Biochemist: A tyrosine on a helix is the landmark of this site on Hsp70-Hsp90 organizing protein 1, from the grass family.

The target sequence is: MPHYSNRSFCHLKIGAARDALVDANACISLQPDWPKAYYRKGAALMSLKEYKEARNAFMEGLKLDPSNLDIQNAYGEAEEAMIKNHSTGQSVEPLE

The starting nanobody is: QVQLVESGGGLVQAGDSLRLSCAASGLTRVIFAMGWFRQAPGREREFVASIDIVGNTDYGTDSVKGRFAISRDNAKNTMYLQMNSLKPEDTAVYYCAARDPGRPPDDYQYWGQGTQVTVSS

This is the structural model for those sequences.
């Protein structure tokens, strides 16, 4: 399973939120069925205040692992942030 | 302030179909999962079916799974239970329930008042 060598890349350290987003997207490219990569993408997007995109990333993680309580909670937080920040959260439509 | 209102119950004959609806209102946050429970007189409440926000479903027994179908309209915050080939054993009060994100699978915070389904022989 070649995914383990790519996991060390996906565990790259905490950097600027921009760098974390790049790393998460790289992880998704390498293993698109890995829920944690979408969770990391969403978390980076939350730090960038891209709440709609964060919610969409968390939803992709939930499609893969619906019972994951951390992703569920993060999804809920992104939705709340979108509602409270709708004037600032009108960014480009997400991948769906 | 979340309120769940069931509708669609009634008296039917064995073999008939019914469609239950549950509308959620007063939401301050997204509802992660919604479910149906039922309670016949003198029995404990039992799990019938659930559906989460991504569309995954679960059913309480094989008999229910083969006859009942749960669905959800996230835009309307409404859940449905299509009940086919009803049997007298399905007679019960059917309750709608809803669960917040981040809660264990059996931890439902919101409950409706219930709708009676009676299936006569």
């Amino acid at each position: 399973m070649p995914h383990y060598s790519n996991r060390s890349f996906c565990h790259l350290k905490i950097g600027a939120a921009r760098d974390a987003l790049v790393d998460a997207n790289a992880c998704i490219s390498l293993q698109p069925d890995w829920p944690k990569a979408y969770y990391r993408k969403g978390a980076a997007l939350m730090s960038l205040k891209e709440y709609k995109e964060a919610r969409n990333a968390f939803m992709e993680g939930l499609k893969l692992d619906p019972s994951n309580l951390d992703i569920q909670n993060a999804y809920g937080e992104a939705e709340e942030a979108m509602i409270k920040n709708h004037s600032t959260g009108q960014s480009v439509e997400p991948l769906e | 302030q979340v309120q769940l209102v069931e509708s669609g119950g009634g008296l039917v004959q064995a073999g008939d179909s019914l469609r239950l609806s549950c509308a959620a209102s007063g939401l301050t946050r997204v509802i992660f999962a919604m479910g149906w429970f039922r309670q016949a007189p003198g029995r404990e409440r039992e799990f019938v079916a659930s559906i989460d926000i991504v569309g995954n479903t679960d059913y309480g027994t094989d008999s229910v799974k083969g006859r009942f179908a749960i669905s959800r309209d996230n835009a309307k915050n409404t859940m449905y239970l299509q009940m086919n080939s009803l049997k007298p054993e399905d007679t019960a009060v059917y309750y709608c329930a809803a669960r917040d994100p981040g809660r264990p699978p059996d931890d439902y915070q919101y409950w409706g008042q219930g709708t009676q389904v009676t299936v006569s022989s």

How do they meet?

Structural biologist: Every structure here is computed, and every binding verdict is predicted from a modelled interface, not measured. Numbering runs sequentially along each chain, without an antibody scheme. The tyrosine is target Y75, which meets binder V30 in CDR1 and I53 in CDR2. Binder F32, V54, P101 and G102 extend the contact, and binder R29 forms a salt bridge with target E80. This design is the first template, meaning the best so far, on which variants are built and judged.

Biochemist: Which better describes the variant with V30P, I53M and D106G: a stronger binder than the template, or a weaker one?

Structural biologist: A weaker one, by prediction. In the template, V30 rests on target Y75 and E79, I53 rests on target M59 and Y75, and D106 in CDR3 has no lasting contact. The variant has no reliable pose, so I cannot single out an edit.

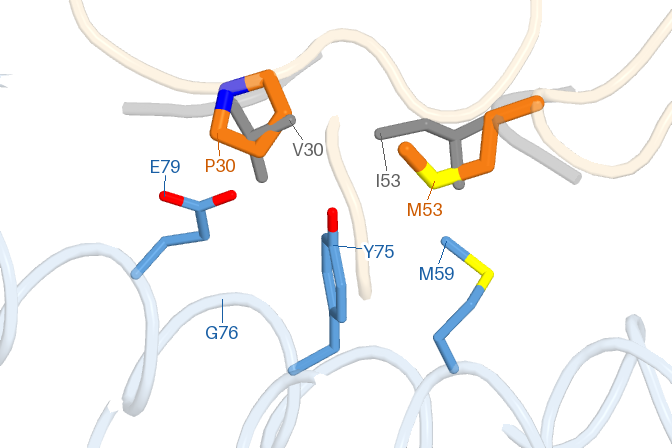
V30P and I53M near target M59, Y75 and E79, with old side chains gray, new ones orange and target residues blue. Throughout, dashed lines are the polar contacts of just the one model drawn; the text goes by what most predictions agree on, which may be fewer bonds.

Biochemist: What's the binding verdict on I53M alone?

Structural biologist: Unfavorable: much weaker predicted binding. A branched side chain against target M59 and Y75 becomes a longer, flexible one, and the binder's placement turns uncertain. Being hydrophobic is apparently not enough in this template.

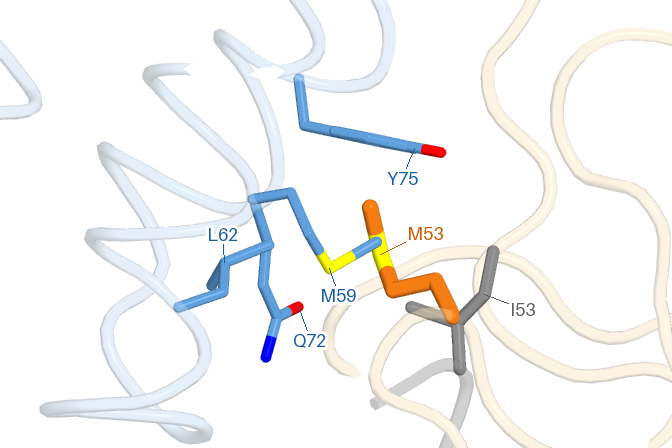
I53M beside target M59, L62, Q72 and Y75.

Biochemist: Is P101L likely to strengthen binding?

Structural biologist: No, it is predicted to weaken it. This CDR3 proline lies against target Q72 and G76, while the leucine variant finds no convincing pose. Proline restricts the backbone, which may help shape the loop in this setting.

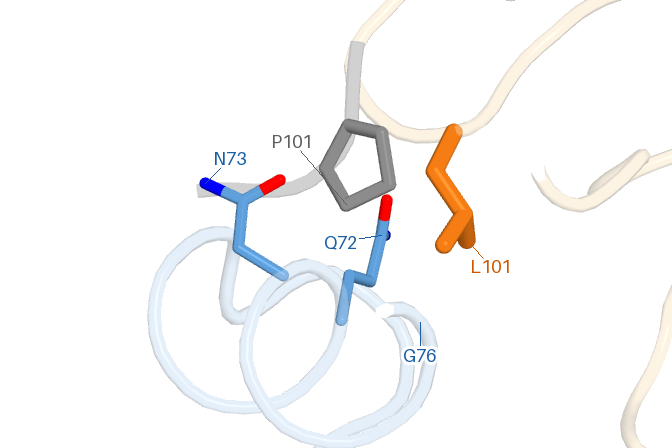
P101L beside target Q72, N73 and G76.

Biochemist: In what direction, if any, would D100R move binding?

Structural biologist: Upward, by a large predicted margin. D100 in CDR3 has no stable contact, and the arginine only grazes target E80. That touch hardly explains the gain, but replacing a negative charge with a positive one plausibly suits the acidic patch around target E79 and E80. D100R joins the template.

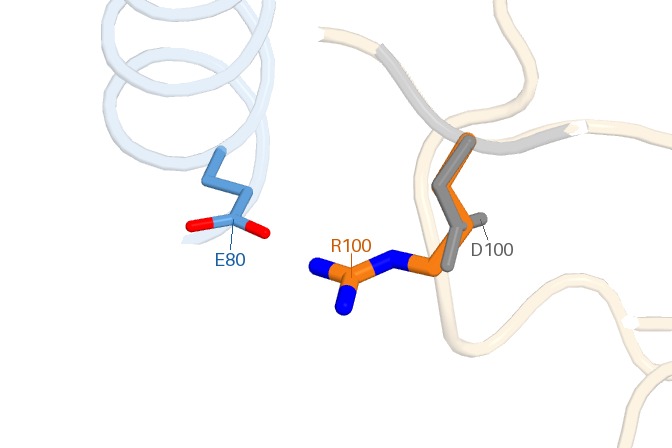
D100R near target E80.

Biochemist: Should the variant with N56T, R100D and Q109N bind worse than this template?

Structural biologist: Yes, it is expected to bind far worse. N56 in CDR2 leans on target P66, which threonine merely brushes. Binder position 100 loses its touch on target E80, and position 109 in CDR3 has no steady partner either way. Undoing D100R is the likeliest cause, though the other edits may contribute.

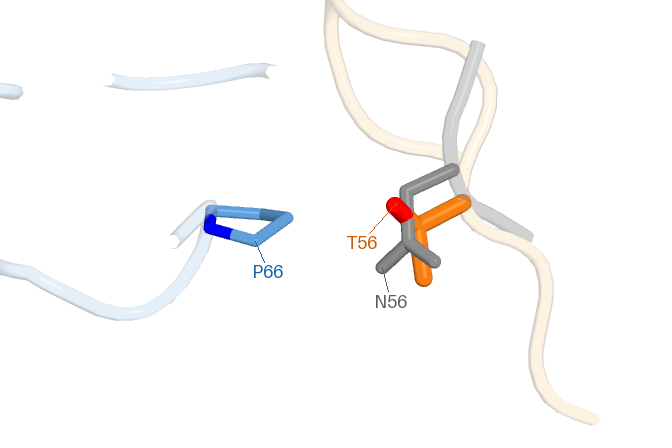
N56T beside target P66.

Biochemist: Do I53M, N56D and R99G together make a stronger binder or a weaker one?

Structural biologist: A much weaker one, in the prediction. The edits alter I53 against target M59 and Y75, N56 against target P66, and R99, a CDR3 residue without a persistent contact. The binder also becomes more negative, perhaps unhelpfully near an acidic patch, but no dependable pose emerges to show the cause.

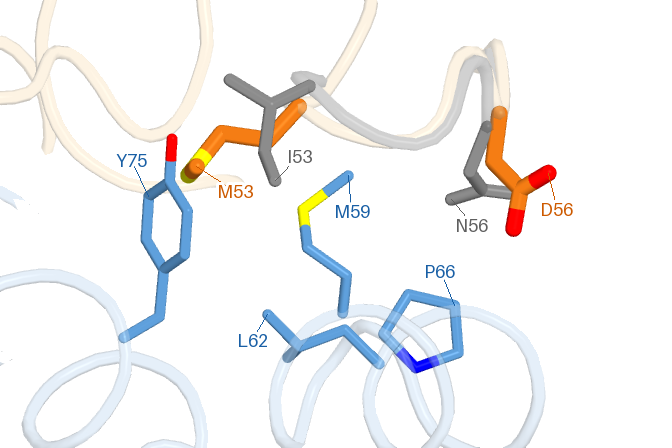
I53M and N56D near target M59, P66 and Y75, with the variant laid onto the template's pose.

Biochemist: What's the verdict on I53M alone, now that R100 is present?

Structural biologist: Unfavorable: predicted binding is far weaker. Methionine still meets target M59 and Y75, but binder P101 loses its contact with target G76. I infer that the longer side chain shifts how the nanobody sits, so an edit in CDR2 is felt in CDR3.

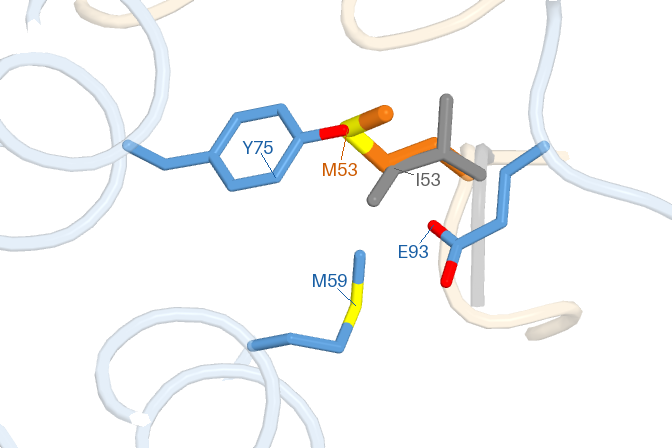
I53M with target M59, Y75 and E93, with the old binder laid onto the new pose.

Biochemist: Are F32R, I53L and P101I likely to strengthen binding?

Structural biologist: No, they are predicted to weaken it greatly. F32 in CDR1 sits against target L62 and Q72, I53 against target M59 and Y75, and P101 against target Q72 and G76. The variant cannot be placed with confidence. A charge beside target L62 may be costly, but the edits' effects cannot be separated.

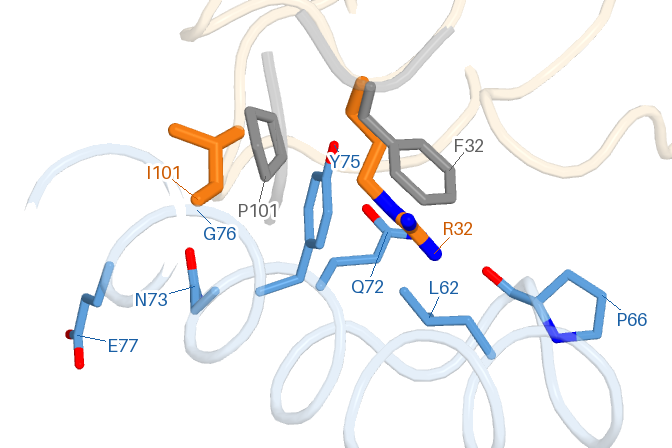
P101I and F32R near target L62, Q72 and G76, with the variant laid onto the template's pose.

Biochemist: Which way, if any, would V30A, F32T and R103E move binding?

Structural biologist: Steeply downward, by prediction. In the template, V30 touches target Y75, E79 and E80, F32 covers target L62 and Q72, and R103 in CDR3 skims target L69 and Q72. Smaller side chains and a reversed charge could both hurt, but the new pose is too uncertain to tell.

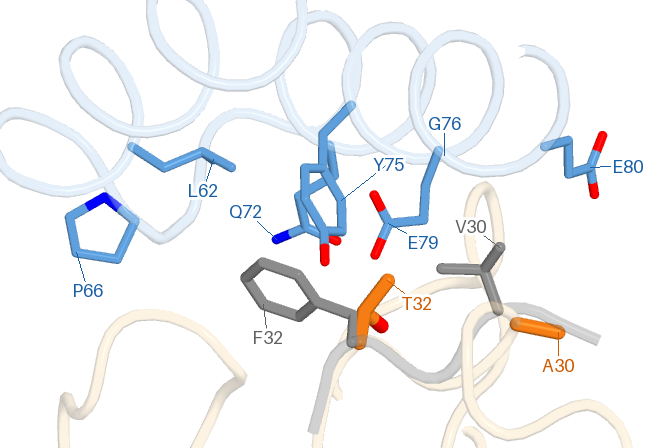
F32T and V30A near target L62, Q72, Y75 and E79, with the variant laid onto the template's pose.

Biochemist: In deciding what to keep, should I expect worse binding from I53M, V54F and N56D?

Structural biologist: Yes, the prediction is far worse than for the template. M53 keeps the contacts with target M59 and Y75. In CDR2, V54 meets target M59, L62 and K63, and phenylalanine trades K63 for P66. Binder position 56 lets go of target P66, and binder F32 leaves target L62. Binder V30 gains a backbone hydrogen bond to target E80, which apparently does not compensate.

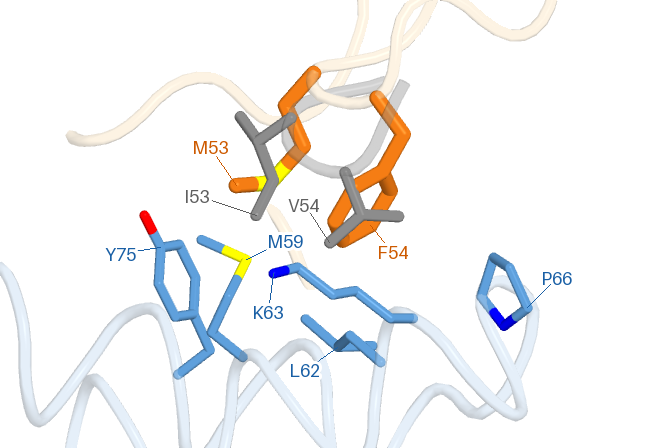
V54F and I53M beside target M59, L62, K63, P66 and Y75.

Biochemist: Is the G102K variant a stronger binder or a weaker one?

Structural biologist: A far weaker one, as modelled. G102 in CDR3 makes a backbone hydrogen bond to target Q72, and with lysine there is no trustworthy pose. Having no side chain may be what lets the loop approach so closely.

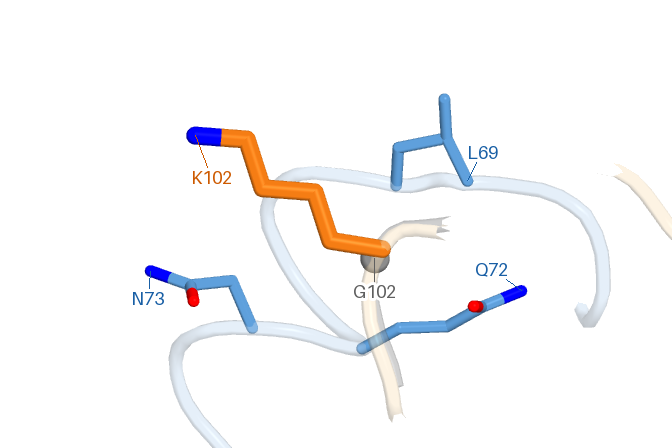
G102K near target L69, Q72 and N73.

Biochemist: What's the binding verdict on G102Y?

Structural biologist: Unfavorable: a large predicted loss. The pose with the hydrogen bond to target Q72 gives way to an uncertain one. Tyrosine is uncharged, which suggests that bulk or backbone shape matters more here than charge.

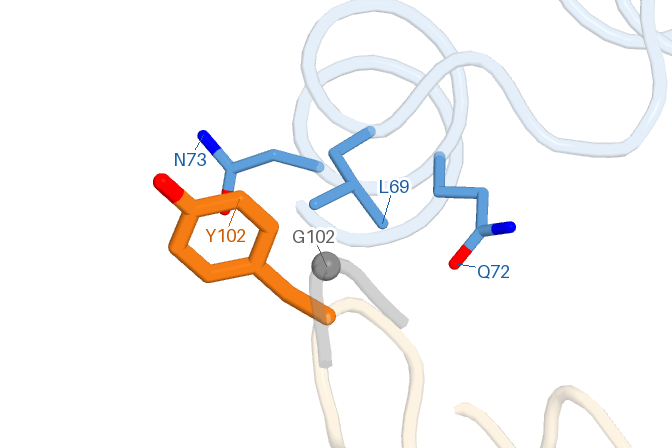
G102Y near target L69, Q72 and N73.

Biochemist: Is G102R likely to strengthen binding?

Structural biologist: No, computed binding is much weaker. Arginine can donate hydrogen bonds, yet no clear arrangement replaces glycine's bond to target Q72. Glycine adopts backbone angles that other residues resist, and this loop may need them.

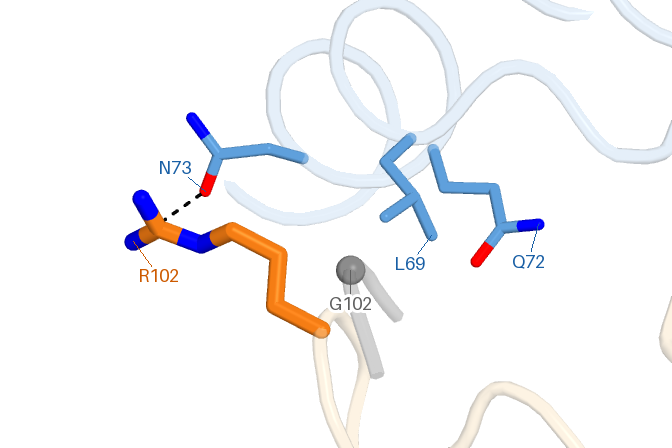
G102R near target L69, Q72 and N73.

Biochemist: In what direction would F32H, V54I and G102K move binding?

Structural biologist: Far downward, in the prediction. The edits put a more polar ring by target L62 and Q72, enlarge the valine by target M59, L62 and K63, and remove the glycine bonded to target Q72. No reliable pose results. G102K is damaging alone, so this says little about the other two.

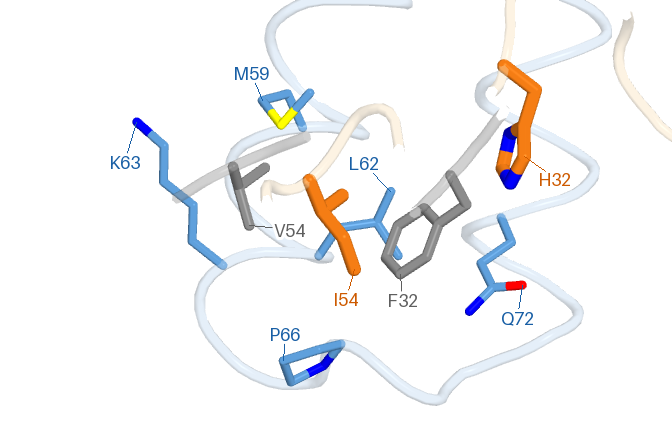
V54I and F32H near target M59, L62, K63, P66 and Q72.

Biochemist: Should the V54T variant bind worse than the template?

Structural biologist: No, it is predicted to bind about the same. Threonine keeps the contact with target L62 but drops those with target M59 and K63. It shares valine's branched shape, which may be enough despite its hydroxyl. The template retains V54.

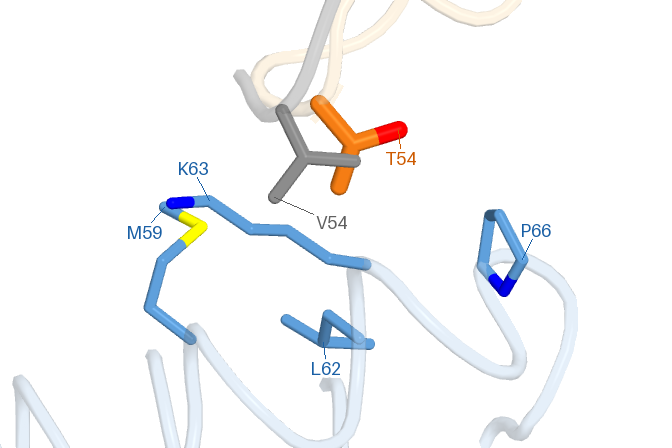
V54T beside target M59, L62, K63 and P66.

Biochemist: Which describes F32L better: stronger or weaker?

Structural biologist: Weaker, by a wide predicted margin. The phenylalanine lies against target L62 and Q72, whereas the leucine variant has no well-defined placement. Leucine is also hydrophobic, so the ring's broad, flat face probably matters.

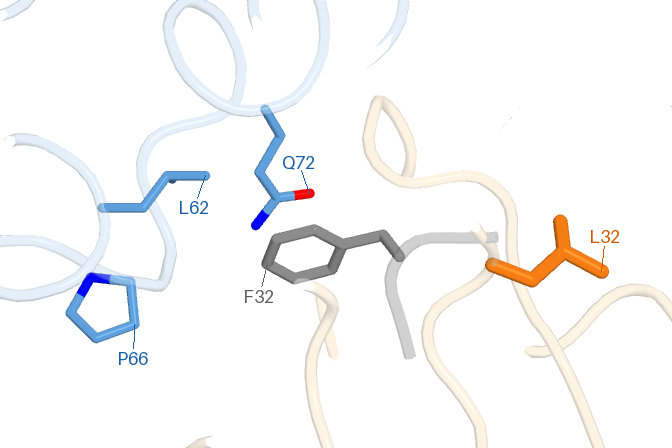
F32L near target L62, P66 and Q72.

Biochemist: What's the verdict on V30M, I53M and P101L together?

Structural biologist: Favorable: stronger predicted binding. Where V30 meets target Y75, E79 and E80, M30 meets target G76 and E80. L101 keeps target Q72 and exchanges G76 for Y75, while M53 stays on target M59 and Y75. Elsewhere, binder R29 gains packing against target E79, binder F32 moves from target L62 to P66, and binder N56 leaves that proline.

I53M and P101L each hurt alone in earlier templates, so the side chains may fit cooperatively, with binder positions 30 and 101 swapping partners. No variant isolates V30M, so the credit belongs to the set. All three enter the template.

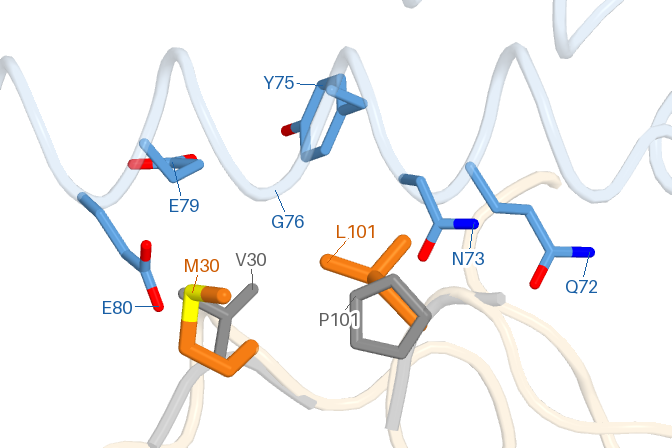
V30M and P101L beside target Q72, Y75, G76, E79 and E80.

Biochemist: Is F32Y likely to strengthen binding?

Structural biologist: No, it is expected to weaken it sharply. F32 now rests on target P66 and Q72. Tyrosine keeps the Q72 contact but replaces the packing on P66 with a hydrogen bond to its backbone. That bond may not repay the lost packing and the cost of taking a hydroxyl out of water. F32 stays.

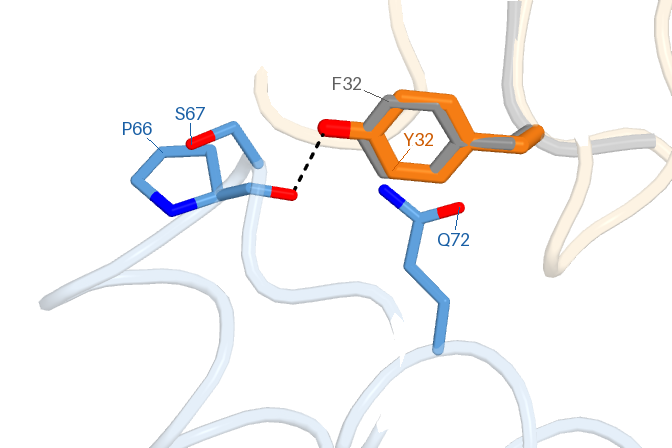
F32Y beside target P66, S67 and Q72.

Biochemist: Which design is best overall?

Structural biologist: The one carrying V30M, I53M, D100R and P101L. It is predicted to bind far better than the start, with moderate confidence in the modelled interface.

Its sequence is: QVQLVESGGGLVQAGDSLRLSCAASGLTRMIFAMGWFRQAPGREREFVASIDMVGNTDYGTDSVKGRFAISRDNAKNTMYLQMNSLKPEDTAVYYCAARRLGRPPDDYQYWGQGTQVTVSS

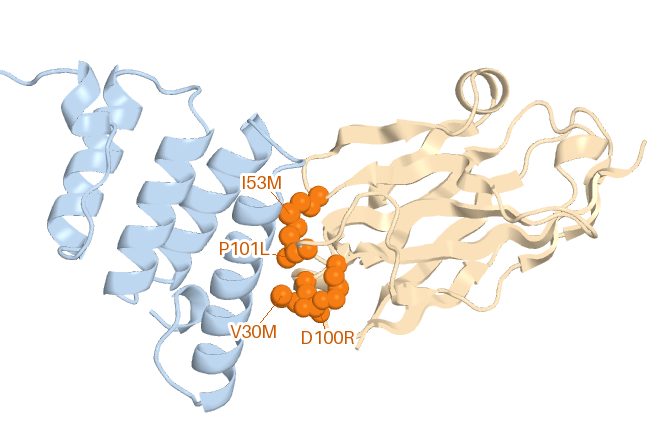
The final complex, with the target pale blue, the binder pale orange and the side chains changed by V30M, I53M, D100R and P101L as orange spheres.

Biochemist: So what does this target want from a binder?

Structural biologist: The predictions favor closely fitted hydrophobic side chains across its helices. Binder M53 and L101 share target Y75, and binder M30 covers target G76 and E80, but these three are supported only as a set. At binder position 32 the preference is phenylalanine, against target P66 and Q72, and at 102 it is glycine, with its backbone bond to target Q72. Binder position 54 accepts a small branched residue, valine or threonine, against target L62.

Positive charge also seems to suit the acidic patch. Binder R29 forms a salt bridge with target E79, despite lying near the like-charged target R55, and arginine is strongly favored over aspartate at binder position 100, even without a firm contact.

The predictions argue against bulky side chains at binder position 102, leucine or tyrosine at 32, aspartate at 100, and introducing M53 or L101 alone.